# Side-chain changes in a minibinder against a thioesterase domain

The target was a thioesterase domain-containing protein from Alphaproteobacteria.

Target sequence: MSTSLHNFMRQTVENLPHCKKLGLRFEGLSQGQGCMFLQPRAELVCNKEKNLLHSAIVTTLLDTLCGTVASSVYPEGRTVATLDLRLDHLRSIKGDQTLYGRAECFHFNEDVAYVRSWAWQGDESHKIATATGTFKTNGTFQLQLDGESS

Starting binder, 67 residues: GLRIRERDLKRILELSPDTPIEVEMKEEDGVVVANVRDPDGNEYVVSVLYDPDTGEVLAVMAAYEPN

The predicted pose of the binder on its target:
């Protein structure tokens, strides 16, 4: 898959309103693999006494990352929709450390991609959450738009 | 440049042609990104990768955020 296609996918996802709001960005994206991160900010803290982020933040990170990784296994840039995402919350999310997520597609066919993922802070072996998801492709999406070649 | 019309966005997003939408677009380096909002507050992103020399559409991606 070309570098321009990966940049295209990264730009698409990073411009999602929730990605801009949370500050979600890609550290890497290739066919069937990806890594996202966010820097914690004070407005993301839900427990000020313990300096913890809301668990929905890691859910959002892993769902976004898994969907992007699922789409990345199709070189023609197919759209995908989440069929299922099963997430296990393992540890609290600290409000003073970068939150990372990594995902990999471990199986796919013409209709469905299967992705597993995990999130961490600090050492990657200390998982904050894990998620496994299935994603349905909407088929090949080739459009003839009203744009003109010049 | 590539021009993406509202009807194209509605077709990509599987919205009714009669659904009013609000659209904000930007373009850089052969990629157009459209942020779309419908009347129920649902938000979408549609992006198009095209060849800036020929205008050929190379890929389309859409993402959906329900409200």
């Amino acid at each position: 898959m070309s570098t321009s296609l990966h940049n295209f996918m990264r730009q698409t996802v990073e411009n999602l309103p929730h990605c801009k709001k949370l500050g979600l960005r890609f550290e890497g994206l290739s066919q069937g693999q990806g890594c996202m991160f966010l820097q914690p900010r004070a407005e993301l803290v839900c427990n000020k006494e313990k300096n913890l982020l809301h668990s929905a933040i890691v859910t959002t990170l892993l769902d976004t990352l898994c969907g992007t990784v699922a789409s990345s296994v199709y070189p023609e840039g197919r759209t995908v929709a989440t069929l299922d995402l099963r997430l296990d919350h393992l540890r609290s999310i600290k409000g003073d450390q970068t939150l990372y997520g990594r995902a990999e597609c471990f199986h796919f066919n013409e209709d469905v991609a299967y992705v597993r993922s995990w999130a961490w802070q600090g050492d990657e072996s200390h998982k904050i959450a894990t998620a496994t998801g299935t994603f349905k492709t909407n088929g090949t999406f080739q459009l003839q738009l009203d744009g003109e070649s010049s | 440049g590539l021009r993406i019309r509202e009807r194209d966005l509605k077709r990509i997003l599987e919205l009714s042609p009669d659904t009013p939408i609000e659209v904000e677009m930007k373009e850089e380096d052969g990629v157009v990104v459209a942020n779309v909002r419908d009347p129920d507050g649902n938000e979408y992103v549609v992006s198009v990768l095209y060849d800036p020399d020929t205008g050929e559409v190379l890929a389309v991606m859409a993402a959906y955020e329900p409200n």

The target site combined a largely hydrophobic helical surface, including Leu5, Phe8, Met9 and Val13, with loops carrying Leu16, Thr79, Phe141 and Leu143. All structures and binding outcomes described here were computed, not measured. Every substitution was made in the binder, and each design was compared with the current lead, the best design up to that point.

## 1. Leu49Lys

Once Leu49Lys was introduced in strand 3, the binder was predicted to bind neither more tightly nor more weakly. A hydrophobic side chain became charged, but neither this design nor the starting one could be placed reliably on the target. The starting binder remained the current lead.

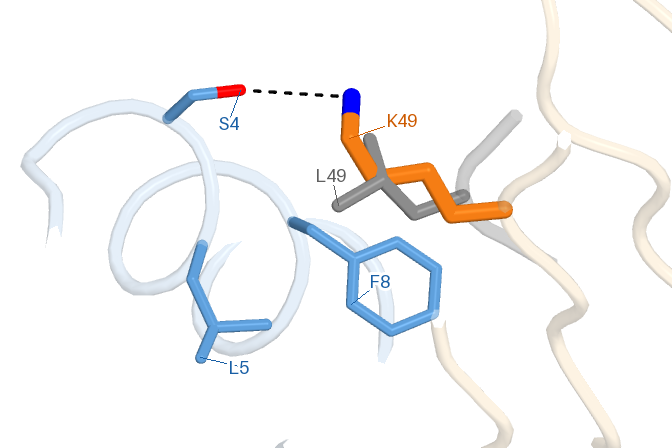
Leu49Lys, with the old side chain in gray, the new one in orange, and target Ser4, Leu5 and Phe8 in blue. Only one of the repeated predictions is pictured each time, with dashes for its possible hydrogen bonds; only those that persist from model to model count as bonds in the text.

## 2. Leu49Phe, Met61Ser and Glu65Arg

The variant with Leu49Phe, Met61Ser and Glu65Arg was expected to bind more weakly than the current lead and was dropped. It added a ring to strand 3, shortened a side chain on strand 4 and reversed a loop charge. Without a dependable pose, contacts could not explain the loss.

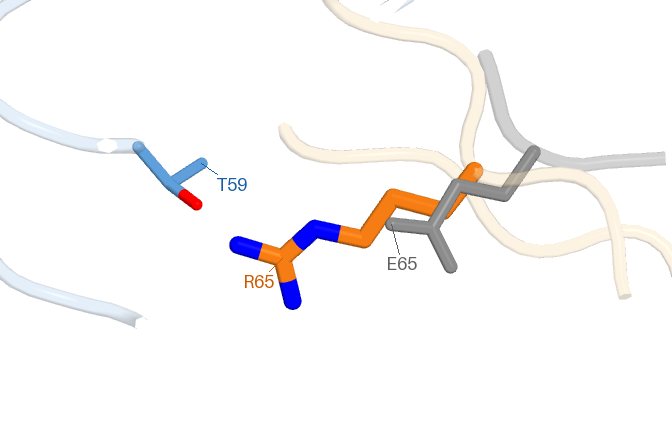
Glu65Arg near target Thr59, with the old binder superimposed on the new pose.

## 3. Pro52Thr

The Pro52Thr substitution left predicted affinity about the same and was not kept. Removing proline can loosen a loop, but the binder's placement remained uncertain.

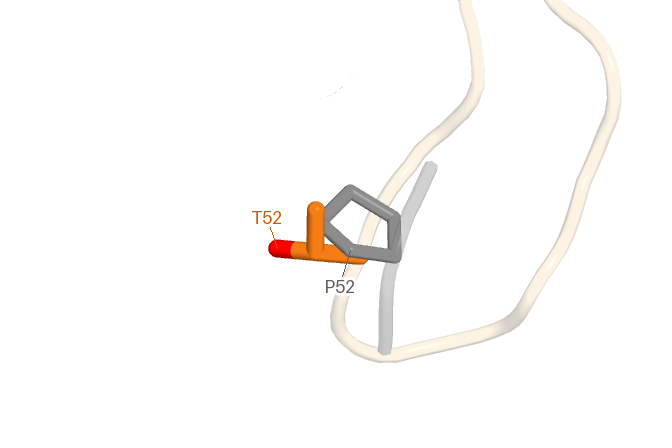
Pro52Thr, with no target residue near enough to draw.

## 4. Val57Leu

With Val57Leu introduced, modelled binding was about as strong as before. This slightly longer hydrophobic loop residue did not settle the pose, and valine stayed.

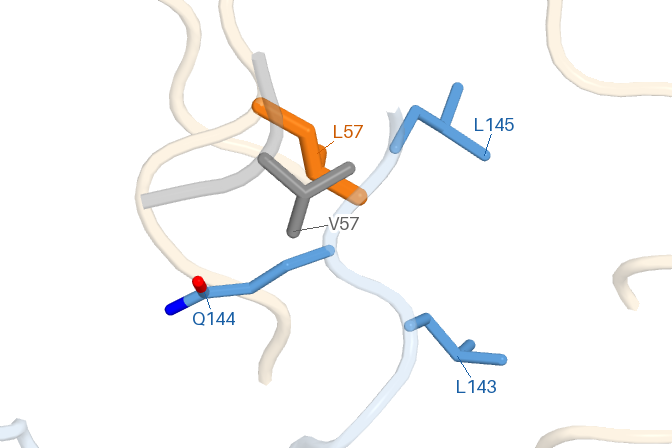
Val57Leu with target Leu143, Gln144 and Leu145.

## 5. Arg11His, Ala59His and Tyr64His

The variant with Arg11His, Ala59His and Tyr64His was predicted to bind more strongly and became the current lead. A defined pose emerged. His11 in helix 1 lay against target Phe141, while His59 on strand 4 met target Leu5 and Phe8 and hydrogen-bonded to the backbone of target Glu76. His64, also on strand 4, made no consistent contact. Histidine offers both a flat ring and polar atoms, but this design could not apportion credit among the three.

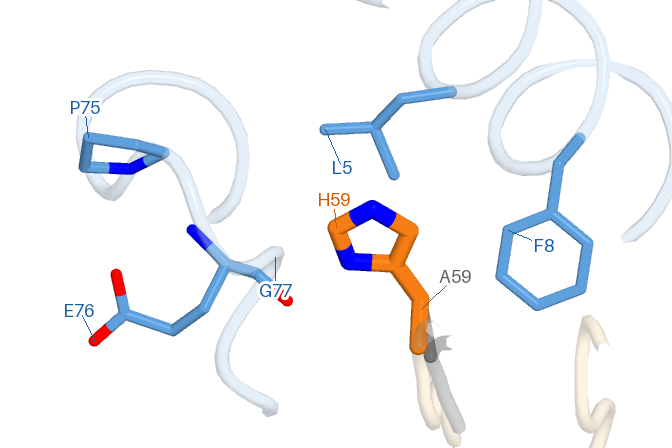
Ala59His with target Leu5, Phe8 and Glu76.

## 6. Leu49Lys

Tried in this new background, Leu49Lys greatly boosted predicted affinity and was carried forward. Both leucine and lysine rested on target Phe8, so the contacts did not explain the gain. Lysine's carbon chain may have preserved the packing while its charged tip faced water. The contrast with design 1 suggested that a substitution's value can depend on an established pose.

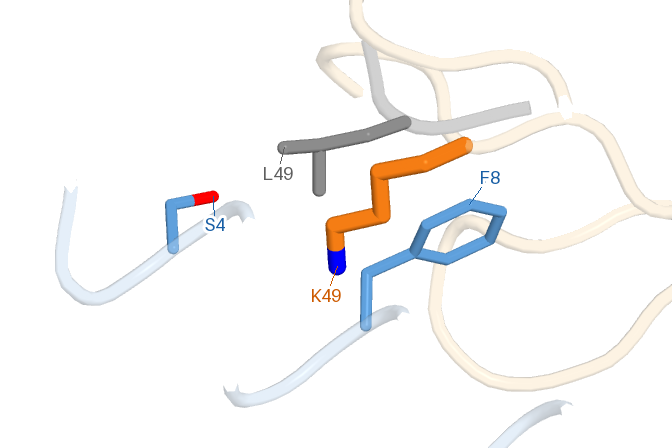
Leu49Lys beside target Ser4 and Phe8.

## 7. Ala62Val

Once Ala62Val was introduced in strand 4, predicted binding became far weaker, so alanine stayed. Both residues touched target Thr79, but binder Val48 lost its contact with target Leu145. Branched valine probably needed more room than was available and shifted the neighbouring packing.

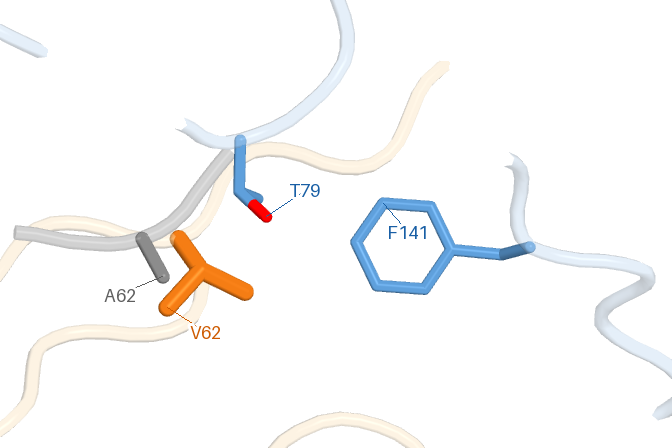
Ala62Val with target Thr79 and Phe141.

## 8. Val45Ala

The Val45Ala variant was expected to bind more weakly than the current lead and was discarded. From strand 3, valine had reached target Leu16 and Pro17, whereas alanine only grazed Leu16. The smaller side chain apparently left this hydrophobic patch poorly covered.

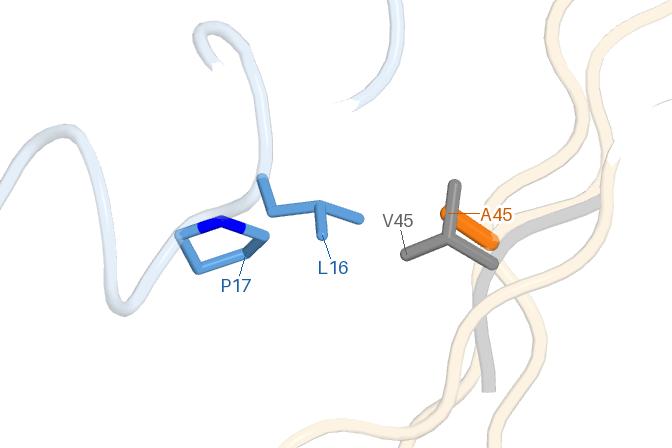
Val45Ala with target Leu16 and Pro17.

## 9. Ile12Met

The Ile12Met substitution in helix 1 raised computed affinity and was kept. Isoleucine had contacted target Phe141; methionine also reached Leu143, plausibly because it is longer and more flexible. Elsewhere, binder Leu2 gained packing against target Glu148 and Ser149, plus a backbone hydrogen bond with Glu148.

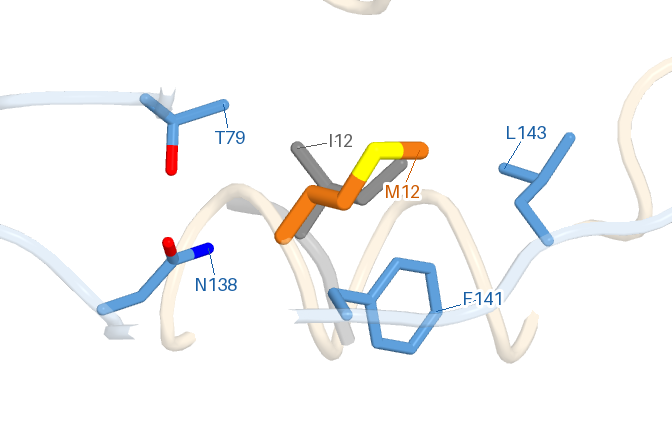
Ile12Met among target Thr79, Asn138, Phe141 and Leu143.

## 10. His59Phe

With His59Phe in place, the binder was predicted to bind far more weakly, and the design was rejected. Histidine had hydrogen-bonded to target Ser4 while nestling against Ser4, Leu5 and Phe8. With phenylalanine, no reliable pose remained. The position seemed to need histidine's polar nitrogens, its smaller size, or both.

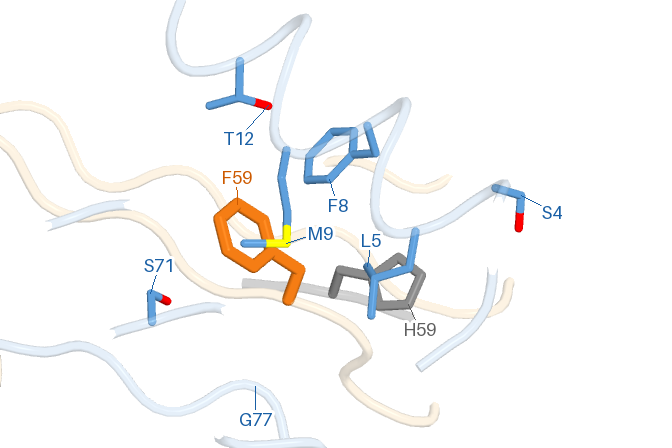
His59Phe amid target residues including Ser4, Leu5, Phe8 and Ser71.

## 11. Arg3Lys, Met12Gln and Val45Met

The variant with Arg3Lys, Met12Gln and Val45Met showed weaker modelled binding than the current lead and was set aside. Loop residue 3 kept its backbone hydrogen bond with target Asp146, and residue 45 still met target Leu16. Gln12 retained target Phe141 and hydrogen-bonded to Thr79, but lost Leu143. Binder Ser47 gained packing and a hydrogen bond with target Thr12, while binder Leu2 lost target Glu148 and Ser149. The new polar contacts may not have repaid the lost packing, although no single substitution could be blamed.

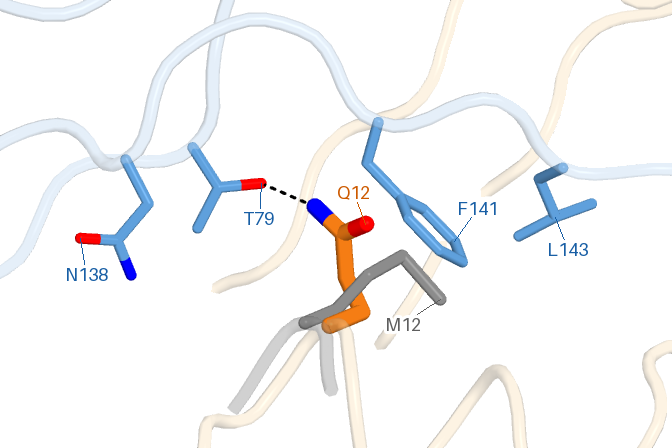
Met12Gln with target Thr79, Asn138, Phe141 and Leu143.

## 12. Ser47Tyr, Val48Ile and Met61Asn

Together, Ser47Tyr, Val48Ile and Met61Asn severely compromised predicted affinity, and none was kept. On strand 3, Ser47 had touched target Phe8, and Val48 had met target Leu143 and Leu145. Binder Met61 had spanned target Phe8, Met9, Thr12 and Val13. Afterwards, the binder had no well-defined placement. Crowding by tyrosine or a polar asparagine on a hydrophobic surface were plausible causes, but neither was tested alone.

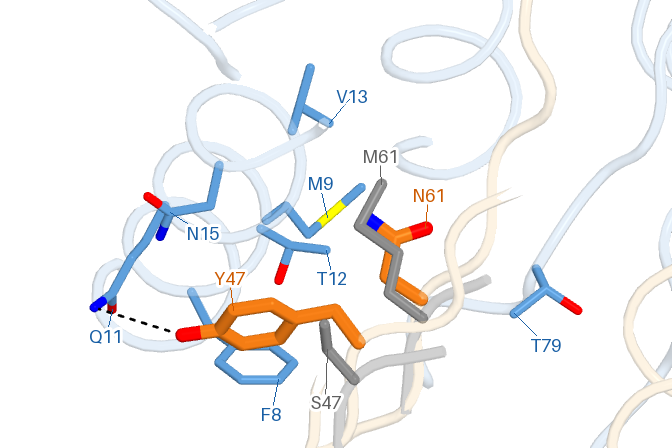
Met61Asn and Ser47Tyr with target residues including Phe8, Met9, Thr12 and Val13.

## 13. His11Arg

Once His11Arg restored the original residue, predicted binding weakened, so histidine stayed. Both side chains lay against target Phe141, but binder Glu27 lost a hydrogen bond to target Ser149. This reversal isolated one part of design 5 and suggested that a compact ring suited Phe141 better than a long, charged chain.

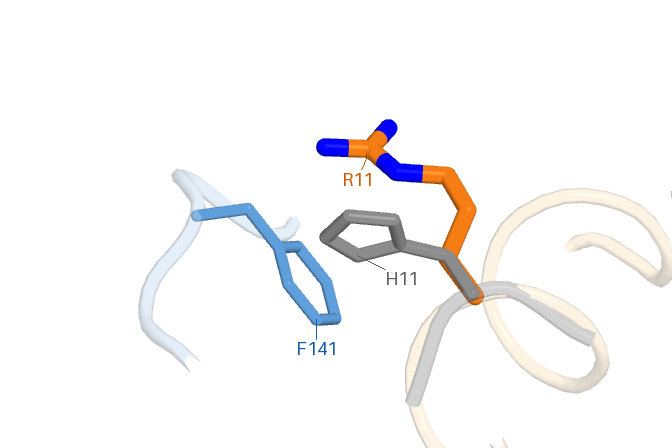
His11Arg beside target Phe141.

## 14. Ala63Tyr

The Ala63Tyr variant was expected to bind more strongly and became the current lead. On strand 4, alanine had reached only target Leu16. Tyrosine added target Val13 and a hydrogen bond to Thr68, probably filling spare space while giving its hydroxyl a partner. Binder Arg3, Arg5 and Met12 gained packing against target Asp146, Gln144 and Thr79, respectively, although binder Gly1 and Leu2 let go of target Glu148.

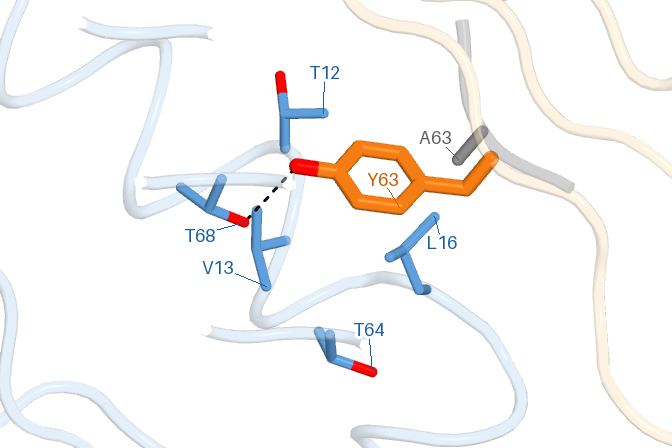
Ala63Tyr with target residues including Val13, Leu16 and Thr68.

## 15. Met12Leu, Tyr63Ile and Glu65Trp

Combining Met12Leu, Tyr63Ile and Glu65Trp sharply reduced computed affinity, and the current lead stood. Leu12 kept only target Phe141, and Ile63 only target Leu16. In its loop, Glu65 had touched target Pro17 and His18 and hydrogen-bonded to the latter's side chain and backbone; tryptophan met target His18 and Thr60 without those bonds. Among other shifts, binder Lys49 lost a hydrogen bond to target Ser4. Lost polar contacts may have mattered, but the three effects could not be separated.

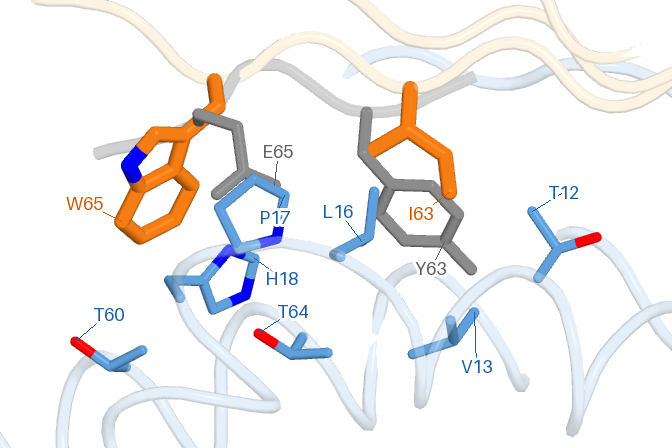
Glu65Trp and Tyr63Ile with target residues including Leu16, His18 and Thr60.

## 16. Arg3Gln

Once Arg3Gln was introduced, predicted binding was essentially unchanged, and arginine was retained. Packing against target Asp146 gave way to a backbone hydrogen bond with the same residue, an interaction that needs no particular side chain.

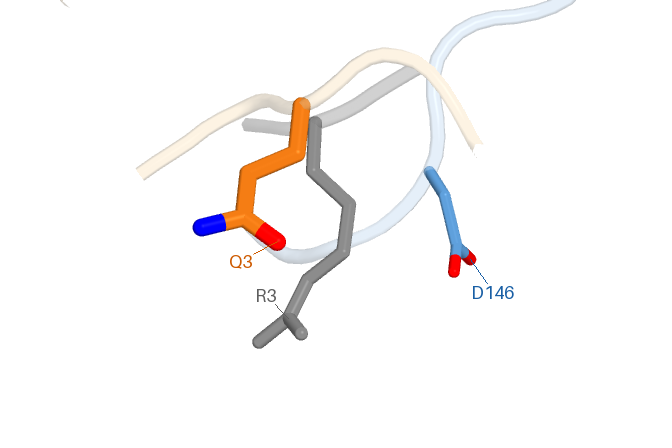
Arg3Gln beside target Asp146.

## What the target wanted from a binder

Design 14 was best overall, with far stronger predicted binding than the start and a confidently modelled interface. It carried Arg11His, Ile12Met, Leu49Lys, Ala59His, Ala63Tyr and Tyr64His.

Final binder: GLRIRERDLKHMLELSPDTPIEVEMKEEDGVVVANVRDPDGNEYVVSVKYDPDTGEVLHVMAYHEPN

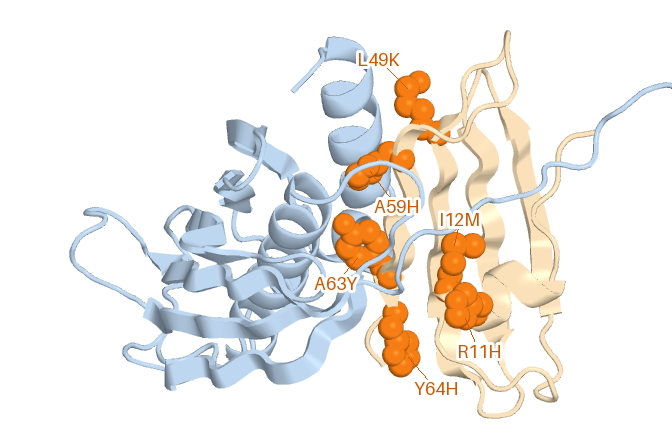
The final complex, with the target in pale blue, the binder in pale orange and side chains that differ from the start as orange spheres.

The predictions favored an interface carried by binder strands 3 and 4. Val45 and Met61 covered hydrophobic target surface, while Lys49, His59 and Tyr63 combined packing with hydrogen bonds, in the final model to target Ser4, Ser71 and Thr68, respectively. In helix 1, the predictions preferred a compact histidine at position 11 and a flexible methionine at 12, near target Phe141. Binder Glu65 supplied hydrogen bonds to target His18, although neither it nor binder Met61 was varied alone.

The predictions disfavored branching at binder position 62, trimming position 45 to alanine and placing a purely hydrophobic ring at 59. Added bulk appeared to help where there was room and matching chemistry, as at position 63, while its neighbour at 62 was better left small.